# Editing a nanobody against an archaeal RelE/ParE family toxin

One leucine stands out in the site, because the nanobody meets it in two ways, hydrogen bonding to its backbone and nestling around its side chain. It lies on a strand of the target, a RelE/ParE family toxin from an archaeal type II toxin-antitoxin system.

Target sequence: MTRYRVLLSQTAVSQLSLLDSKQKKRIKDALMSLDDDPFRRRSGSDIKKLVTPDEPSLYRLRSGDYRAIYFVVNHEVKVTEIIHRSKGYKWLE

Starting nanobody: EVQLLESGGGEVQPGGSLRLSCAASGFTISSYVMSWYRQAPGKQREWVSVIFLDGSTYYAESVKGRFTISRDNAKNTLYLQMSSLRAEDTAVYYCVRVKGGWADIASDDWFYWGQGTLVTVKP

Structure prediction before any mutation:
């Protein structure tokens, strides 16, 4: 079974740091679970493939009020941002 | 070689003000996300404030409205202006740089830390 490494951008690391410890743990745990299969939904619509004009394809992981944006290359899940739903990115819902 | 050297800590009365400085060397401060953390006696380190590459700033709820993070790119220095200080603000304050590149979520090693500067707000 091949596992993925889950990697955070500078921005994503810092966005996690803004969260209280309970929310940070919940989102960190959700992101760590992508090490198994970053493409397959675990419940409902928690993972969504985003329609973008460029490669690689972007994905969105939903955890509570937060959305993590990531792409996958070479068995690495690269998380670029962690965004609160109130930021007005409606199409990430 | 990344170095972060904090200064400006000291003893103040409640309601007082202090300005902390963090002289950075070995990198250009505007190229990295920079943060302040603090650690009160017997407690875990907690995030205080952050300044992102685009200059946007964010604050822990406990300090919002009282603390201001800023940087001076010409002096390669990060600042934390603290006002309306309270006893619960007593802590060692750390200047923090996020490590460049991609950080492994499973790692405990996402940051470079300064040595810290002590802020004491009298009860």
């Amino acid at each position: 079974m091949t596992r993925y490494r889950v990697l955070l951008s500078q921005t994503a690391v810092s966005q996690l740091s803004l969260l209280d410890s309970k929310q940070k743990k919940r989102i960190k745990d959700a992101l760590m679970s992508l090490d198994d299969d970053p493409f397959r939904r675990r419940s409902g619509s928690d993972i969504k493939k985003l329609v973008t004009p460029d490669e690689p394809s972007l994905y969105r992981l939903r955890s509570g009020d937060y959305r993590a944006i990531y792409f996958v290359v070479n068995h690495e899940v690269k998380v670029t941002e962690i965004i609160h739903r109130s930021k007005g990115y409606k199409w990430l819902e | 070689e990344v170095q972060l050297l904090e200064s400006g800590g000291g003893e103040v009365q409640p309601g007082g003000s202090l300005r902390l400085s963090c002289a950075a060397s070995g990198f250009t401060i505007s190229s990295y996300v920079m943060s302040w953390y603090r650690q009160a006696p017997g407690k875990q380190r907690e995030w205080v404030s952050v300044i992102f590459l685009d200059g946007s700033t964010y604050y822990a709820e406990s300090v919002k409205g009282r603390f201001t993070i800023s940087r001076d790119n010409a002096k390669n220095t990060l600042y934390l202006q603290m006002s309306s200080l309270r006893a619960e603000d007593t802590a060692v304050y750390y200047c923090v740089r996020v490590k460049g590149g991609w950080a492994d979520i499973a790692s405990d090693d996402w940051f470079y830390w300064g040595q810290g500067t002590l802020v004491t707000v009298k009860p």

None of these binders has been made or tested, so every structure and outcome is a prediction. Residues are numbered sequentially along each chain, without an antibody numbering scheme.

The leucine is target L8. The binder's CDR3 loop runs along its strand and also reaches the target's helical V13, L16, K28, L31 and M32. CDR1 meets target Q10, while CDR2 and the framework cover target S14 and L18. Each candidate is built on and compared with the baseline, the best design so far.

## F111A

What happens when F111, in the binder's CDR3, is cut back to alanine?

The candidate ranks lower, and the baseline stays. The phenyl ring rests against target V13, whereas alanine keeps no steady contact with the target. The likely cost is the loss of nonpolar cover over that valine.

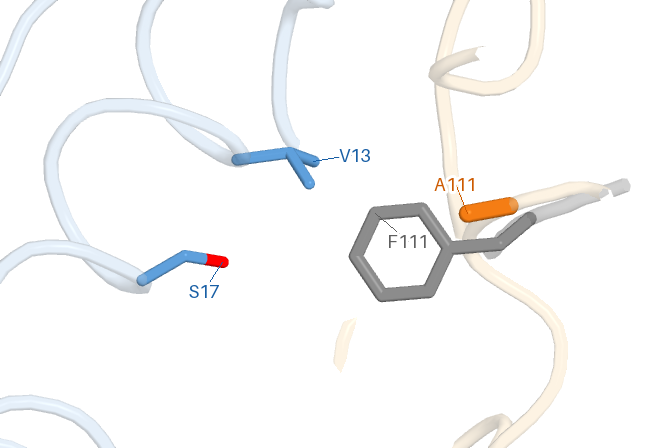
F111A beside target V13 and S17, with the old side chain in gray, the new one in orange and target residues in blue. The close-ups each come from a single predicted structure, whose polar contacts are dashed; a bond that most other predictions lack is treated as absent in the text.

## W102E

How does the binder fare with glutamate in place of W102 in CDR3?

It ranks far lower, so tryptophan stays. The indole ring spreads across target L7, L8, S9, F71 and K78, whereas the glutamate candidate cannot be placed on the target with confidence. There are no new contacts to interpret, but a small charged group is plausibly a poor substitute for a broad ring on this largely nonpolar patch.

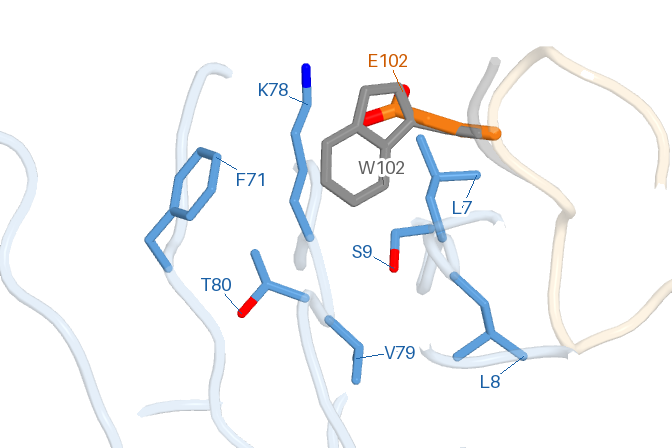
W102E among target L7, L8, S9, F71, K78, V79 and T80.

## F111I

Where does an isoleucine at binder position 111 leave the design?

This candidate ranks lower, and F111 is retained. Isoleucine gives up the ring's contact with target V13 and only grazes target S17. Together with the alanine result, this suggests that hydrophobicity alone is insufficient, and that the position needs the reach or flat shape of the ring.

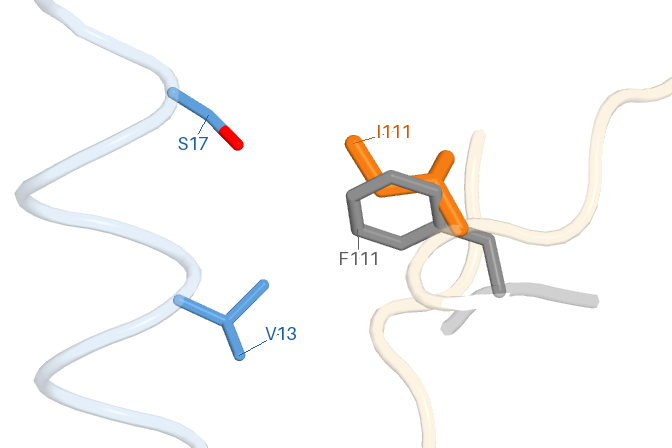
F111I beside target V13 and S17.

## A103Y

What follows from enlarging the binder's A103, in CDR3, to tyrosine?

The edit ranks lower and is dropped. Both residues form a backbone hydrogen bond with the backbone of target L8, and tyrosine adds contacts with target S9, Q10 and V13. Elsewhere, binder V50 gains target L18 and binder F52 gains target Q15. These gains do not explain the result, though they do show that touching more of the target need not improve a design.

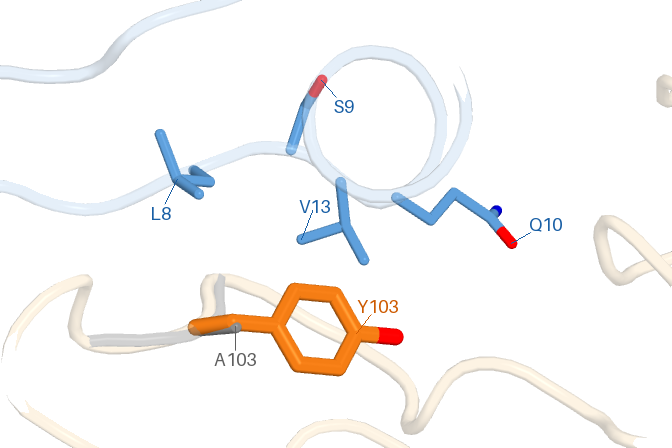
A103Y with target L8, S9, Q10 and V13.

## I105M

How does methionine compare with isoleucine at position 105 of the binder's CDR3?

The two rank about level, and I105 stays. Methionine preserves the main-chain hydrogen bond with target V6 and lies against the same target residues, V6, L8, K28, L31 and M32. Binder F52 also picks up target Q15. This hydrophobic patch between strand and helix seems to accept a flexible, unbranched chain as readily as a branched one.

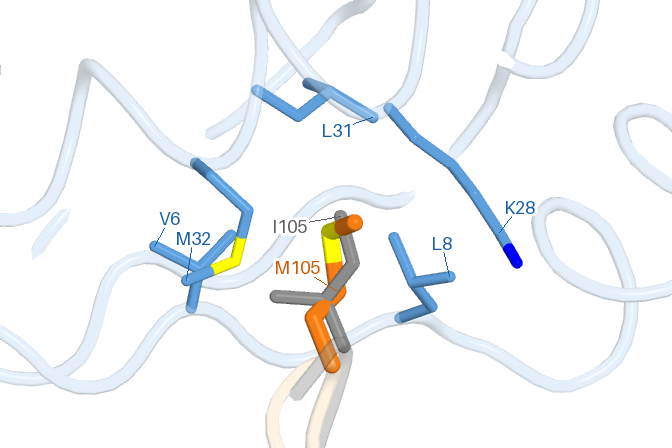
I105M against target V6, L8, K28, L31 and M32.

## A106R

What does replacing the binder's A106 with arginine do in CDR3?

The candidate ranks higher and becomes the baseline. Alanine has no lasting contact with the target, but arginine reaches target D35, on a helix, and forms a salt bridge. Other contacts appear too: binder S31 makes a backbone hydrogen bond to target Q10, and binder V50 and F52 meet target L18 and Q15, respectively. The new charge pair, next to the hydrophobic patch, is the most direct explanation, although the distant changes may contribute.

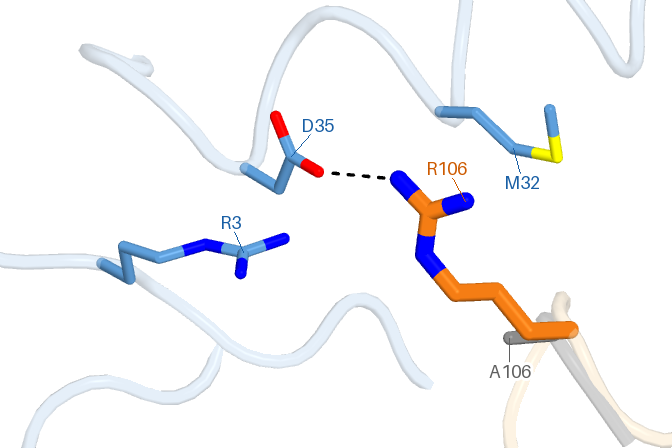
A106R near target R3, M32 and D35.

## D104T

With R106 in place, what is the effect of changing the binder's CDR3 residue D104 to threonine?

The ranking hardly moves, so D104 remains. Aspartate forms a salt bridge with target R5 and leans on target L7, while threonine merely brushes target V6 and L7. That bridge apparently adds little net benefit, perhaps because water competes well for both charges.

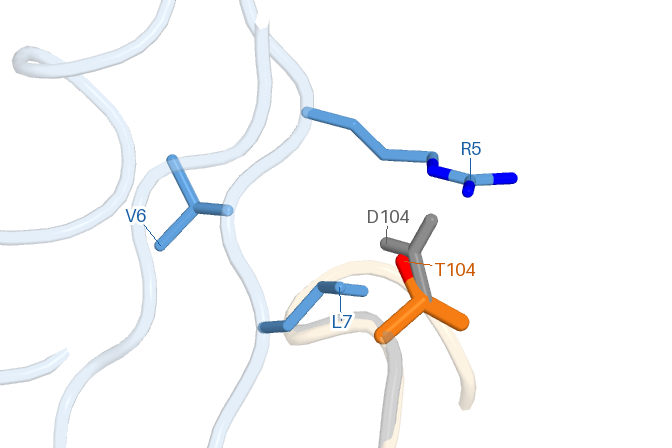
D104T alongside target R5, V6 and L7.

## S31W and A103I

How does a candidate fare with both S31W in CDR1 and A103I in CDR3?

It ranks higher, and both edits enter the baseline. Binder W31 makes the same backbone hydrogen bond to target Q10 as serine does. Binder I103 keeps the main-chain bond with target L8 and adds a contact with target V13.

Isoleucine suits an extended backbone and a nonpolar neighbour, and it may fit here more easily than the larger tyrosine, which also reaches that valine. Because the edits arrive together, however, neither can take the credit alone.

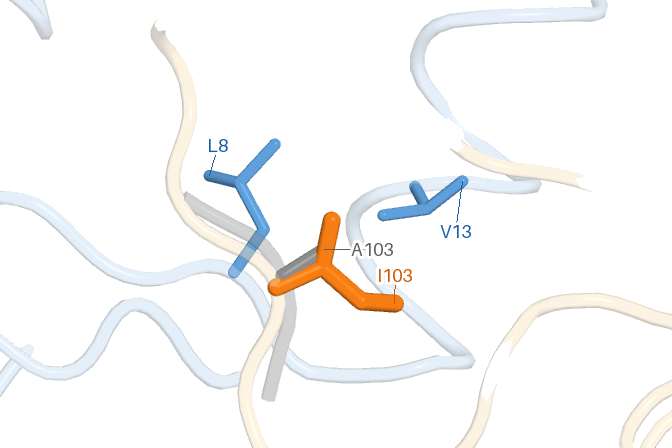
A103I with target L8 and V13.

## K99R

Does it matter whether the binder has lysine or arginine at CDR3 position 99?

Arginine ranks about the same, and the baseline keeps K99. Lysine only skims target Q10, and arginine has no steady partner on the target. An edit that conserves charge at the margin of the interface probably has little to alter.

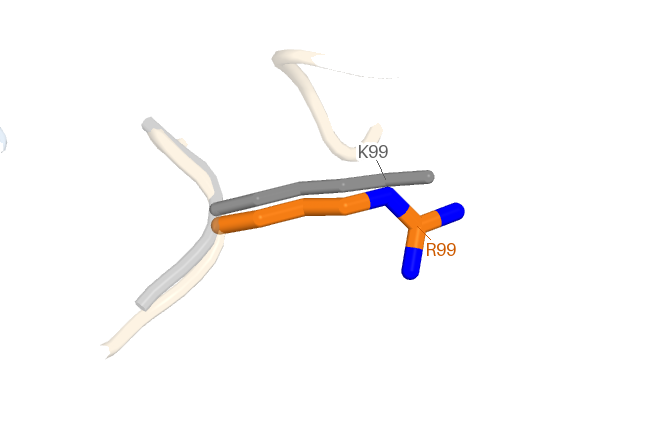
K99R, with no target residue close enough to be drawn.

## W102E with W31, I103 and R106

What does W102E do in a binder that now carries W31, I103 and R106?

The candidate ranks lower, and W102 stays. This time glutamate can be placed: it touches target L7 and K78 and forms a salt bridge with that lysine. However, it loses the ring's contacts with target L8, S9 and F71, and it sits near the like charge of target E76. The new bridge seems unable to repay the lost packing and the possible repulsion.

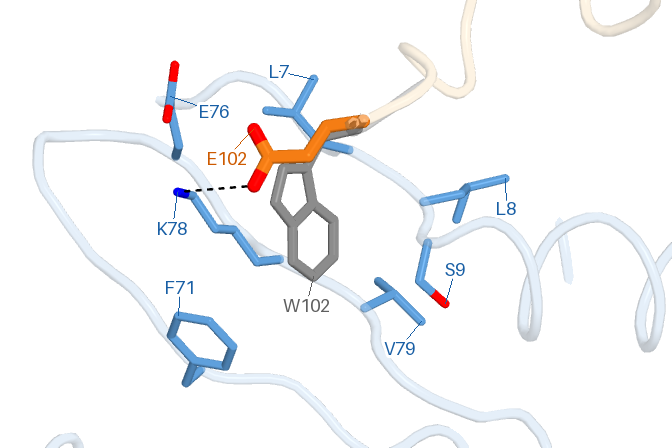
W102E among target L7, L8, S9, F71, E76, K78 and V79.

## I103D and I105N

What happens when the binder's CDR3 takes I103D and I105N together?

The pair ranks far lower, and neither edit is kept. In the baseline, binder I103 and I105 bond to the backbones of target L8 and V6, and between them cover target V6, L8, V13, K28, L31 and M32. The edited binder has no reliable modelled position on the target. Burying charged or polar groups against this mostly greasy surface is probably costly, but the effects of the two edits cannot be separated.

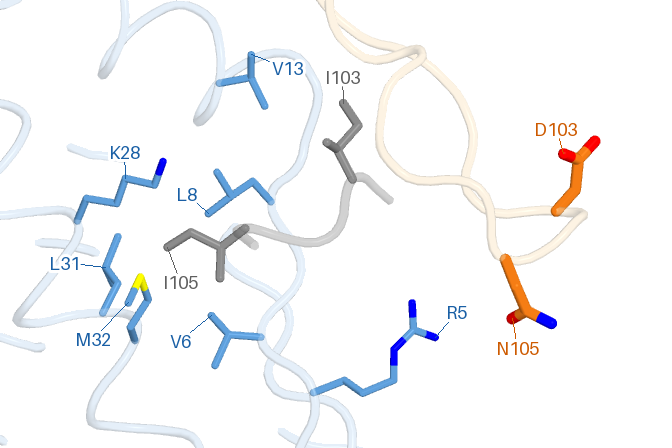
I103D and I105N, laid onto the earlier design's pose, with target R5, V6, L8, V13, K28, L31 and M32.

## Y32R and F52W

Where does the binder stand with Y32R in CDR1 and F52W in CDR2?

It ranks far lower, leaving the baseline unchanged. Binder residue 32 scarcely reaches target Q10 in either form, and tryptophan at 52 lies on target T11, S14 and Q15 just as phenylalanine does. Elsewhere, binder Y37 gains a hydrogen bond to target S17, while binder W31 loses its backbone bond to target Q10. That exchange hints at a shift in how the binder sits, but the contacts explain neither the size of the drop nor which edit causes it.

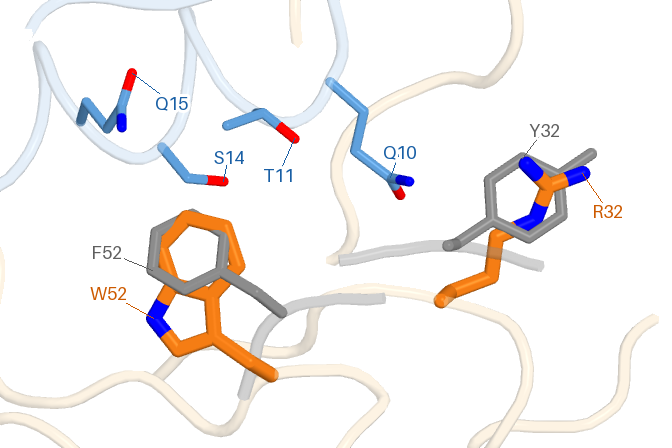
Y32R and F52W with target Q10, T11, S14 and Q15.

## W31Y

How does tyrosine compare with tryptophan at position 31 of the binder's CDR1?

The candidate ranks roughly even with the baseline, which retains W31. The hydrogen bond to target Q10 persists, as it does with serine. Since the bond uses the backbone, the choice of ring appears to matter little.

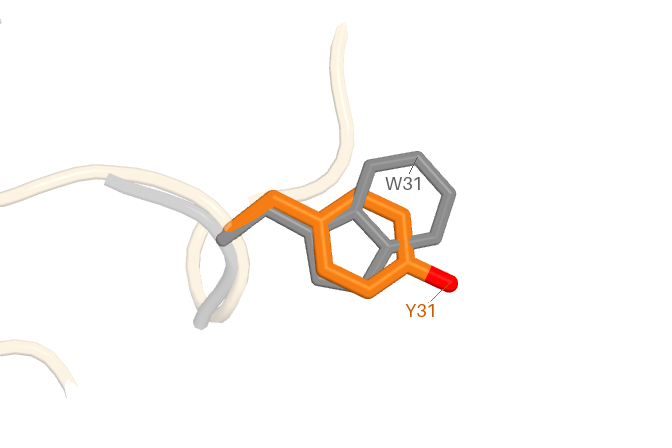
W31Y, with no target residue near enough to be shown.

## Y58R

What comes of exchanging the binder's Y58, in CDR2, for arginine?

This edit ranks higher and joins the baseline. Tyrosine rests on target L18 in the starting design, but by this stage it has only a glancing contact with target K87. Arginine lies against target L18. Its long aliphatic stem can cover a leucine while its charged tip stays in water, which may explain a gain that involves no salt bridge.

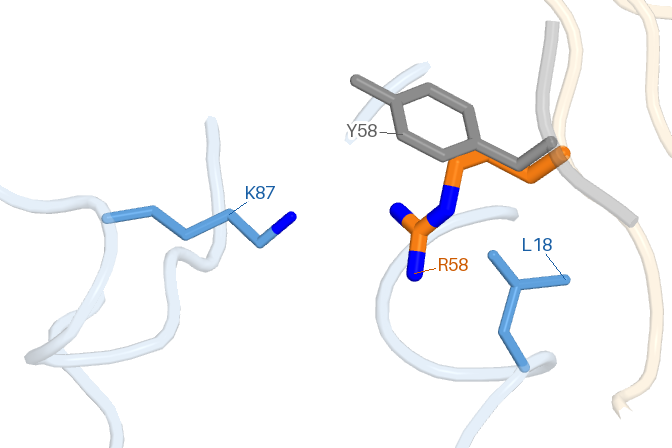
Y58R near target L18 and K87.

## D104S

What if the binder's D104, in CDR3, becomes serine?

The design ranks about where it did, and aspartate is kept. Serine gives up the salt bridge with target R5 and the packing on target L7, leaving only faint contact with target V6 and L7. As with threonine, the charge pair looks dispensable.

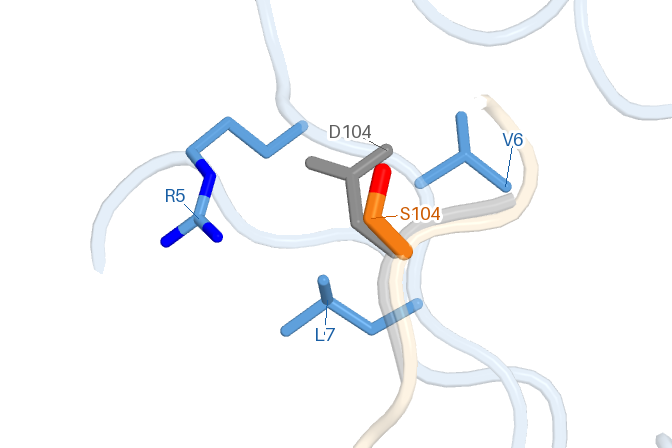
D104S alongside target R5, V6 and L7.

## I105L

How does leucine fare in place of the binder's I105 in CDR3?

It ranks on a par with isoleucine, which stays. The backbone bond with target V6 survives, as do the contacts with target V6, L8, K28, L31 and M32. Taken with methionine, this suggests that nonpolar bulk matters more here than the pattern of branching.

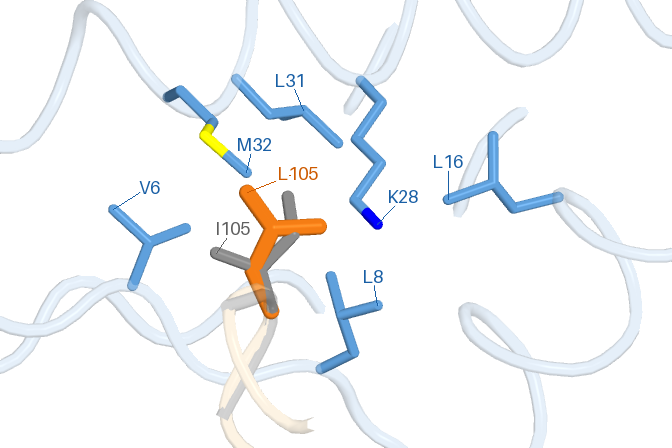
I105L against target V6, L8, L16, K28, L31 and M32.

## What this target wants from a binder

The best design carries S31W, Y58R, A103I and A106R. It ranks far higher than the start, and its interface is predicted with confidence.

Final nanobody: EVQLLESGGGEVQPGGSLRLSCAASGFTISWYVMSWYRQAPGKQREWVSVIFLDGSTRYAESVKGRFTISRDNAKNTLYLQMSSLRAEDTAVYYCVRVKGGWIDIRSDDWFYWGQGTLVTVKP

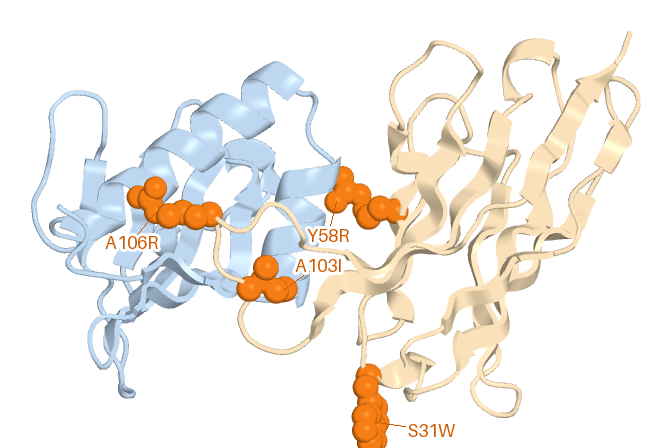
The final complex, with the target in pale blue, the binder in pale orange and side chains that differ from the start as orange spheres.

The predictions favor a CDR3 that pairs its backbone with target V6 and L8 and covers the surrounding nonpolar surface. On the binder, that means tryptophan at 102, phenylalanine at 111 to reach target V13, and isoleucine, leucine or methionine at 105. Isoleucine at 103 is favored in combination with W31, where tyrosine serves about equally well.

Around this core, they favor arginine at binder position 106 to pair with target D35, and at 58 to lie on target L18. Binder position 104 accepts aspartate, threonine or serine, and 99 accepts lysine or arginine.

The binder edits they disfavor are glutamate at 102, alanine or isoleucine at 111, tyrosine at 103, I103D with I105N, and Y32R with F52W. Across these candidates, added charge is predicted to help beside the hydrophobic core, while designs that put it in place of core packing rank lower.